Side-chain substitutions in a nanobody directed at a SUI1 domain-containing protein

The site on this SUI1 domain-containing protein from flowering plants (Mesangiospermae) posed a mixed chemical problem. Its helices placed hydrophobic side chains beside charged ones, and a neighbouring loop combined phenylalanines and prolines with aspartates. A binder had to cover nonpolar surface without leaving buried charges unpaired.

Target sequence: MVEPDGQIPPPFPPPFDPFSDANDDSAAPGAKGYVHIRIQQRNGRKSLTTVQGLKKEFSYEKILKDLKKEFCCNGNVVQDKELGKVIQLQGDQRKNVSNFLVQAGIVKKEQIKLHGF

Starting nanobody (VHH): EVQLLESGGGEVQPGGSLRLSCAASGFESLLDYMSWYRQAPGKQREWVSTINVIGRTSYAESVKGRFTISRDNAKNTLYLQMSSLRAEDTAVYYCAKGRGSPPTLTITIESWGQGTLVTVKP

Predicted complex (target, then binder):
């Protein structure tokens, strides 16, 4: 199905970051702390990545669903009375989750704290 | 199978307003993006505005303050509200669906609509 006419068949536009401008007007002055992404060893075998501190207006279940699909991993949302909802993912997904959340505009890179053991 | 379908183009005087619509589905992932592009005669297609699934928006400098992108989730419809139109806004306007691919912050366009013509004439 090739279309040979006088027009240049354009390639798709090159990848482009439409959000490179650092406009974040969603936060009120004195916005609360960071999103914490942690790794922990479980049962001496597989790592567990946790994500804590996402704003309450986000659907954690939707975020989890898309993370599991994108990174092909298991995961769960747990409810903590003090910490709120926490996303748990199988494996060391710290960098993957950080990149995903920034790409999706859910948090800014500066608001993420990555933690080791 | 779902296609992007633009509407709402037409002729308008300078300083006028026009709202473009794009019927679109498949905008479900947090990595899915909807954009407006435009192509004036003899020029390359250029980016106008983008919105993601959580409503974060961005605009080309040439249209900031004059154009507003929005979406209606219940109707699966993307809008571009254009105001203070100028002669240089004359172009075919395209709706486009894009996808983000972490770890990059860039968006790759996967599909295009057929376009709707906007003409700004005195």
């Amino acid at each position: 199905m090739v279309e040979p006419d006088g027009q240049i068949p354009p390639p798709f536009p090159p990848p482009f970051d439409p959000f490179s401008d650092a406009n974040d007007d969603s936060a009120a002055p004195g916005a609360k702390g960071y999103v914490h992404i942690r790794i922990q060893q479980r049962n001496g075998r597989k790592s567990l990545t946790t994500v804590q501190g996402l704003k309450k207006e986000f659907s954690y279940e939707k975020i989890l669903k898309d993370l599991k699909k994108e990174f092909c991993c298991n995961g769960n949302v747990v409810q903590d009375k003090e910490l709120g909802k926490v996303i748990q993912l199988q494996g060391d997904q710290r960098k993957n989750v950080s990149n995903f959340l920034v790409q999706a505009g859910i948090v800014k890179k500066e608001q993420i704290k990555l933690h080791g053991f | 199978e779902v296609q992007l379908l633009e509407s709402g183009g037409g002729e308008v005087q300078p300083g006028g307003s026009l709202r473009l619509s794009c019927a679109a589905s498949g905008f479900e992932s947090l990595l899915d993006y909807m954009s407006w592009y435009r192509q004036a005669p003899g020029k390359q297609r250029e980016w106008v505005s983008t919105i993601n699934v959580i409503g974060r928006t961005s605009y080309a400098e040439s249209v900031k303050g004059r154009f507003t992108i929005s979406r209606d989730n219940a109707k699966n419809t993307l809008y571009l509200q254009m105001s203070s139109l100028r002669a240089e806004d004359t172009a075919v306007y395209y709706c486009a669906k894009g996808r983000g691919s972490p770890p990059t912050l860039t968006i790759t366009i996967e599909s295009w609509g057929q376009g709707t013509l906007v003409t700004v004439k005195p």

All structures and binding effects, however plausible, were computed rather than measured. Numbering is sequential along each chain and follows no antibody scheme, and residues belong to the binder unless labelled as the target's. Each step was compared with the parent sequence, the best design up to that point.

Step 1. S58→R/S101→G/L105→H altered the binding loops CDR2 and CDR3. S58 lay against target P18 and F19, hydrogen-bonding to the proline's backbone; S101 grazed target Q103; and L105 contacted target V102 and Q103. Predicted affinity fell sharply relative to the parent sequence, which was kept. No reliable complex emerged, so crowding by the long arginine remained only a possible cause.

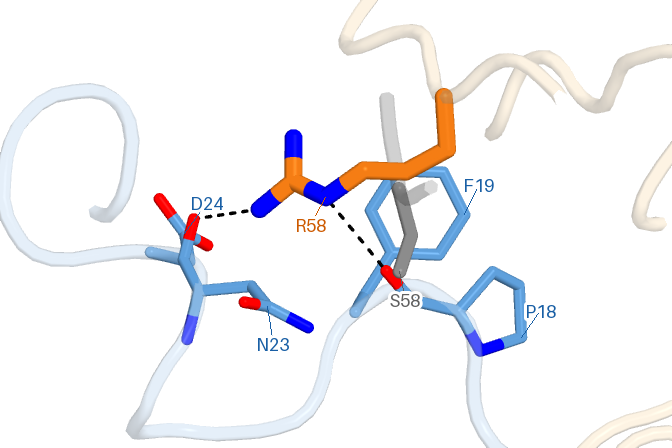
S58→R near target P18, F19, N23 and D24, with the old side chain gray, the new one orange and target residues blue. The close-ups each come from a single predicted structure, whose polar contacts are dashed; the text counts only contacts that most of the models share.

Step 2. In L30→H/L31→H/T57→A, the CDR1 leucines had covered the helices, L30 meeting target K62, I63, D66 and F100, and L31 target E70, F100 and Q103. T57 in CDR2 had brushed target F19. With these substitutions, the binder was predicted to bind far more loosely, and they were discarded. Its placement was uncertain; polar histidines presumably suited the surface around target F100 poorly.

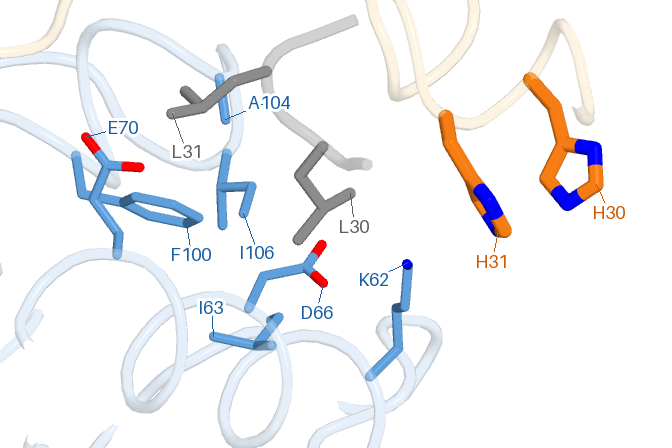
L30→H/L31→H overlaid on the parent pose, near target I63, D66, E70 and F100.

Step 3. R56→L/T57→D/P102→N replaced R56 (CDR2), which rested on target F19 and G105, the peripheral T57, and P102 (CDR3), which contacted target N99, F100 and Q103. The variant's expected affinity sank far below that of the parent sequence, which stood. No binding mode was resolved. Lost packing or an added negative charge near the acidic target loop could have contributed.

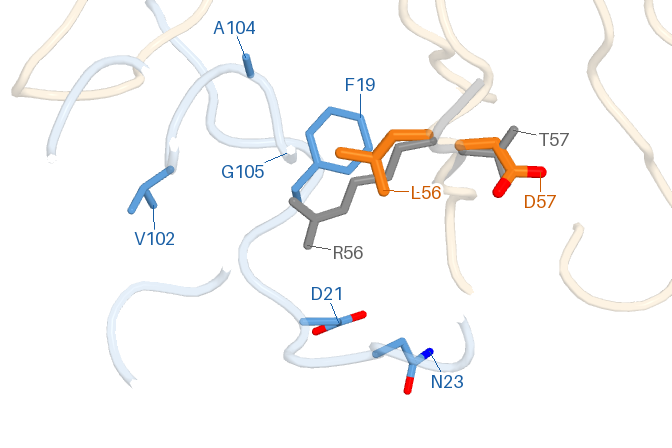
R56→L/T57→D overlaid on the parent pose, near target F19, D21 and G105.

Step 4. L30→I/L105→I exchanged two leucines for their isomer, one beside target I63 and F100, the other beside target V102 and Q103. Modeling suggested that the binder lost much of its affinity, and neither change was kept. The variant could not be placed with confidence. Because hydrophobicity hardly changed, side-chain shape probably mattered at one or both positions.

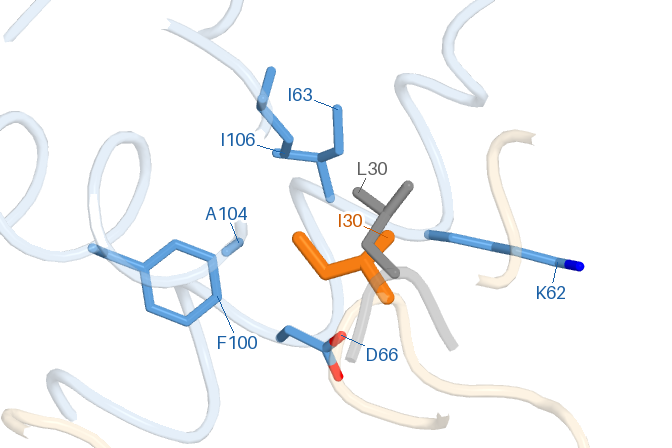
L30→I among target K62, I63, D66 and F100.

Step 5. S58→G/S101→N/P103→R changed the serine on target P18 and F19, the serine skimming target Q103, and a CDR3 proline on target N99. Predicted affinity rose, and this variant became the parent sequence. In a shifted pose, R103 formed a salt bridge and a hydrogen bond to the backbone of target E70 and lay against target F71, while P102 gained contacts with target E70 and N99. G58 made no lasting contact, N101 stayed marginal, and L105 and T106 lost some packing. The arginine's charge pairing was a plausible source of the gain, though it was not tested alone.

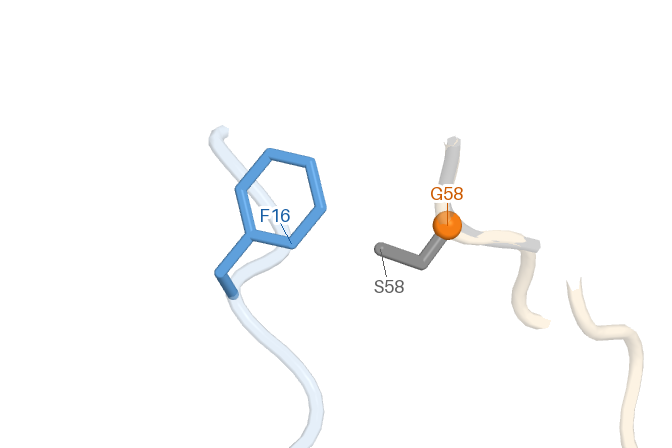
S58→G near target F16, with the earlier binder overlaid on the new pose.

Step 6. S29→Y/I54→V/G100→A involved one lightly engaged residue per CDR: S29 near target K62 and D66, I54 near target A104 to I106, and G100 near target Q103. Once these were introduced, the binder was predicted to bind more tightly, and all were carried forward. The pose moved again. Y29 lay across target D66 and K69 and hydrogen-bonded to target E70, V54 met target F58, and A100 met target Q103. The added packing apparently outweighed the loss of a salt bridge between R99 and target E70.

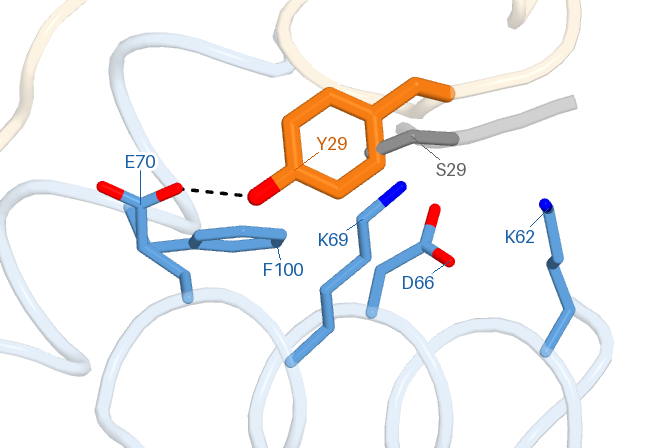
S29→Y beside target K62, D66, K69 and E70.

Step 7. N101→S/P102→V/R103→P reversed two earlier substitutions and replaced the proline between them. N101 was marginal, P102 sat against target E70, F71, N99 and F100, and R103 engaged target E70 and F71. Computed affinity dropped below that of the parent sequence, which was retained. V102 preserved the packing but not the backbone hydrogen bond to target N99, and P103 made no stable contact. Either loss could have explained the decline.

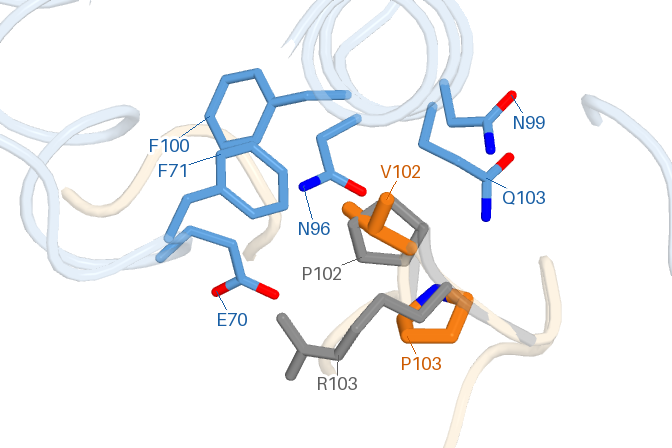
P102→V/R103→P near target E70, F71, N99 and F100.

Step 8. L31→Y/P102→M enlarged two residues that shared target E70 and F100, with L31 also reaching target Q103 and A104. Modeling indicated a large loss of affinity, leaving the parent sequence unchanged. No dependable pose was found; this closely packed patch may have lacked room for either side chain.

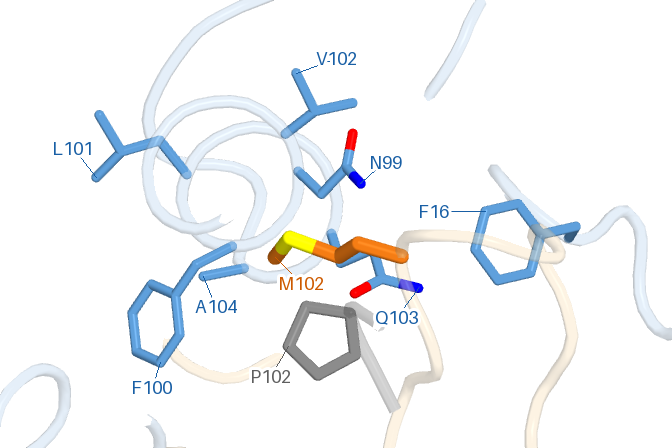
P102→M overlaid on the parent pose, near target N99, F100 and Q103.

Step 9. T57→A/G58→R/P102→F replaced two residues at the fringe of target P18 and F19, along with the proline against target F71 and F100. Predicted affinity fell steeply, and the variant was set aside without a credible pose. Arginine at 58 had accompanied a similar result in step 1, but the bulk of F102 or the loss of proline's rigidity was an equally reasonable explanation.

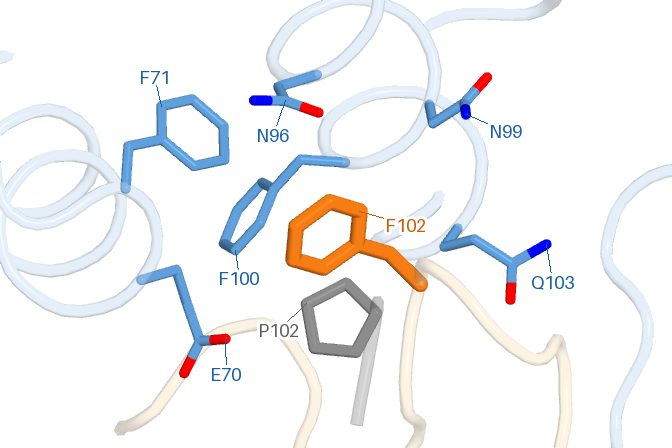
P102→F among target E70, F71, N99 and F100.

Step 10. Y33→R/N101→Q/T106→I concerned Y33 in CDR1, then without a persistent contact, and two CDR3 residues that grazed target Q103. With these in place, the binder was expected to bind much more loosely, so none was kept. In the altered pose, R33 reached target F19 and the backbone of target Q103, Q101 hydrogen-bonded to target Q103, and I106 met target P14. P102, however, lost its hold on target F71 and N99, which may have cost more than the new contacts supplied.

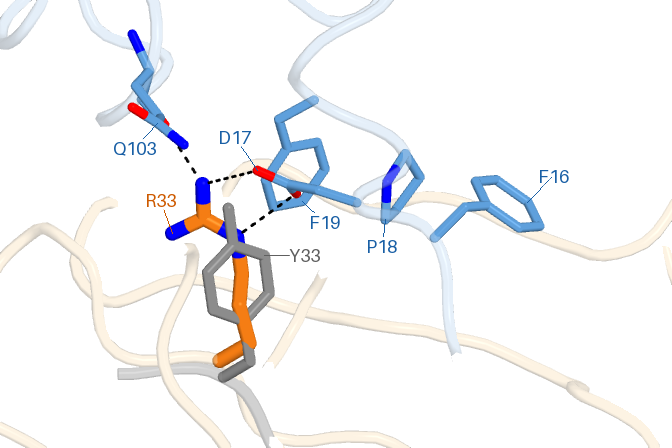
Y33→R near target F16, F19 and Q103.

Step 11. L30→H/Y33→I/L105→W replaced the leucine on target K62, I63, D66 and F100, the unengaged Y33, and the leucine now on target F16 and N99. Modelled affinity sank far below that of the parent sequence, which remained. No convincing complex formed. Histidine at 30 was again suspect, as was the size of tryptophan at 105.

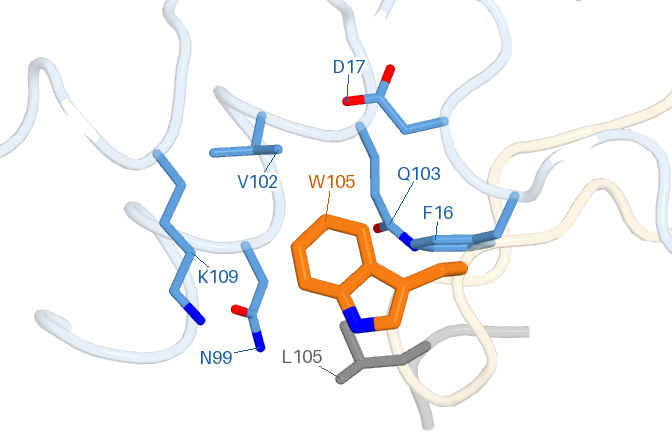
L105→W overlaid on the parent pose, near target F16, N99 and V102.

Step 12. Before Y29→H/R56→L/N101→M, Y29 engaged target D66, K69 and E70, and N101 was peripheral. R56 contacted target F19 and hydrogen-bonded to the backbone of target G105, but lay near the like-charged target K55. Modeling suggested that the binder lost affinity, and the variant was dropped. The pose shifted, with H29 touching only target D66, L56 resting on target P18 and G105, and M101 still peripheral. The lost hydrogen bonds probably outweighed any relief of repulsion.

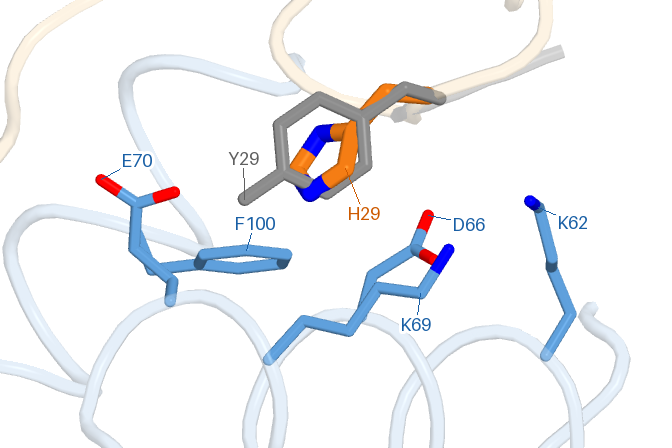
Y29→H beside target D66, K69 and E70.

Step 13. Y29→T/L31→W/I107→V shortened the residue spanning target D66, K69 and E70, enlarged the leucine on target F100, Q103 and A104, and trimmed a CDR3 residue with no consistent contact. Predicted affinity fell greatly, and the parent sequence stood. The geometry was unresolved, but threonine presumably lacked tyrosine's reach, and tryptophan may have crowded the helices.

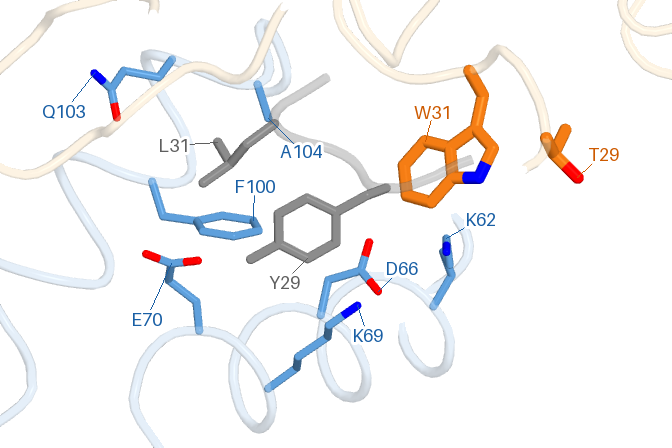
Y29→T/L31→W overlaid on the parent pose, near target D66, K69, E70 and F100.

Step 14. V54→I/G58→V enlarged two CDR2 residues, V54 on target F58 and G58 at the edge of target P18 and F19. With this pair, the binder was predicted to bind more tightly, giving a new parent sequence. I54 settled against target G105 and I106, and V58 against target F16 and D21. Y33 and T50 also gained contact with target F16, and R56 with target P18. Fuller nonpolar coverage of the target loops was the likely benefit.

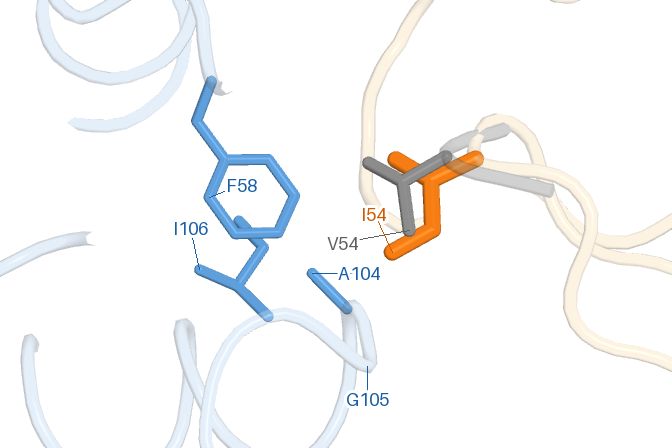
V54→I near target F58, A104, G105 and I106.

Step 15. Y29→R/A100→E/R103→S replaced two residues that hydrogen-bonded to target E70 and the alanine on target Q103. Expected affinity sank well below that of the parent sequence, a large loss that excluded the variant. No trustworthy pose remained. Serine could not have kept the salt bridge of R103, and the new glutamate may have been repelled by target E70.

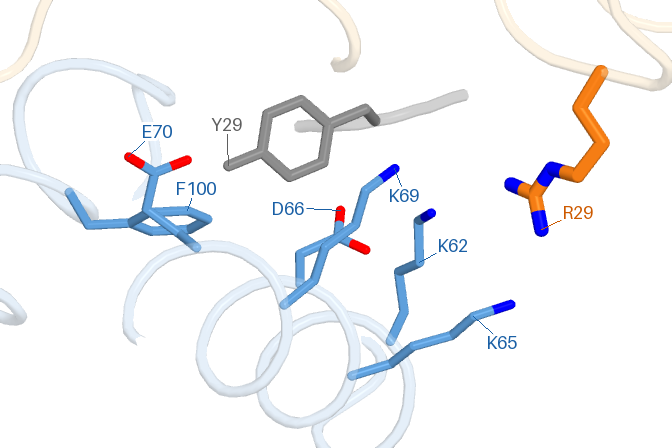
Y29→R overlaid on the parent pose, near target K65, D66, K69 and E70.

Step 16. Y33→K/R56→H/R103→I changed the tyrosine on target F16 and two arginines, R56 paired with target D24 and R103 with target E70. Modeling pointed to a loss of affinity, and the parent sequence was kept. In a shifted pose, K33 and H56 both touched target F19 and preserved hydrogen bonds to the target backbone, while I103 merely skimmed target N96. Both salt bridges disappeared, as did one between framework K64 and target D21, plausibly accounting for the decline.

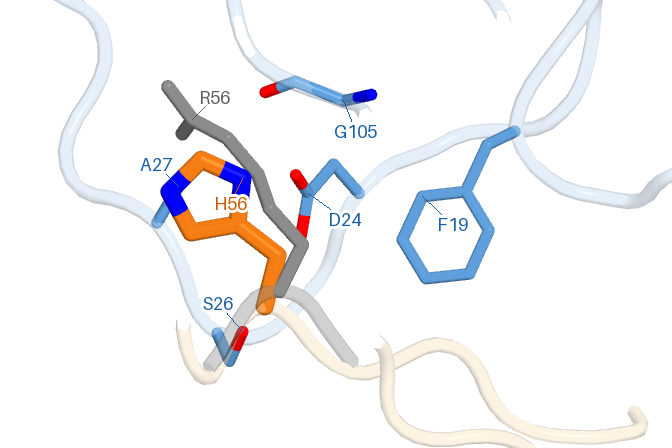
R56→H near target F19, D24 and G105, with the earlier binder overlaid on the new pose.

Step 17. Y33→E/I107→Y replaced two residues lying against target F16, with Y33 also bonding to the backbone of target Q103. Predicted affinity fell sharply, and the variant was rejected. Its placement was unreliable, but a carboxylate would probably have been costly to bury beside phenylalanine.

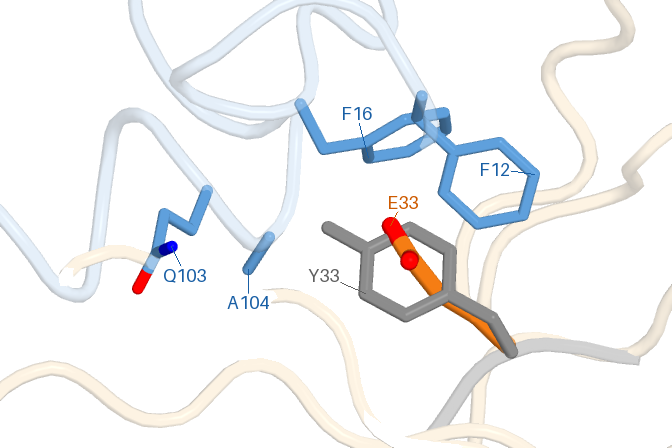
Y33→E overlaid on the parent pose, near target F12, F16 and Q103.

Step 18. L31→W/I107→Y put aromatic rings in place of the leucine on target F100, Q103 and A104 and the isoleucine on target F16. So modified, the binder was predicted to bind far more loosely, and the parent sequence was retained. No well-defined complex resulted. Excess bulk was a reasonable inference, although neither substitution was isolated.

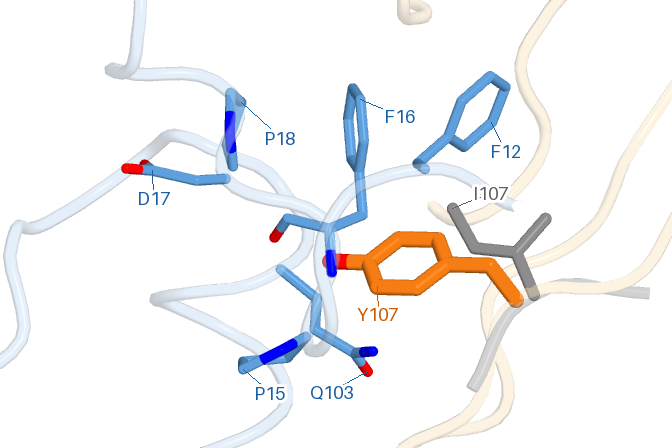
I107→Y overlaid on the parent pose, near target F12, P15, F16 and P18.

The best design arose in step 14 and differed from the start by S29→Y/S58→V/G100→A/S101→N/P103→R. Its predicted binding was far better than that of the starting nanobody, with moderate confidence in the modelled interface.

Final sequence: EVQLLESGGGEVQPGGSLRLSCAASGFEYLLDYMSWYRQAPGKQREWVSTINVIGRTVYAESVKGRFTISRDNAKNTLYLQMSSLRAEDTAVYYCAKGRANPRTLTITIESWGQGTLVTVKP

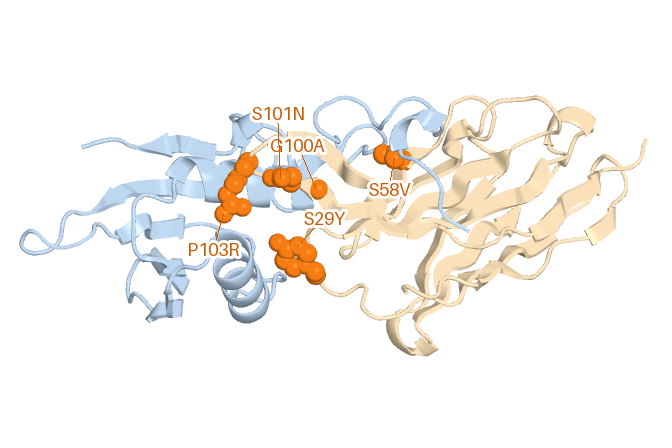
The final complex, with the target pale blue, the binder pale orange and side chains differing from the start as orange spheres.

Overall, the predictions favored compact nonpolar residues around target F100, namely L30, L31 and P102, bordered by longer side chains that combined packing with polar bonds to target E70, namely Y29 and R103. Along the target loops, they favored I54 against target G105 and I106, the aromatic Y33 and aliphatic V58 and I107 around target F16, and the basic R56 and K64 opposite target D24 and D21. Alanine at 100 and leucine at 105 completed the CDR3 surface.

The predictions disfavored histidine or β-branching at 30 and 105, aromatic rings at 31 and 107, charge at 33, arginine at 58, and replacement of Y29, R56, P102 or R103. Because every step combined substitutions, these preferences were inferred from recurring patterns rather than established for single residues.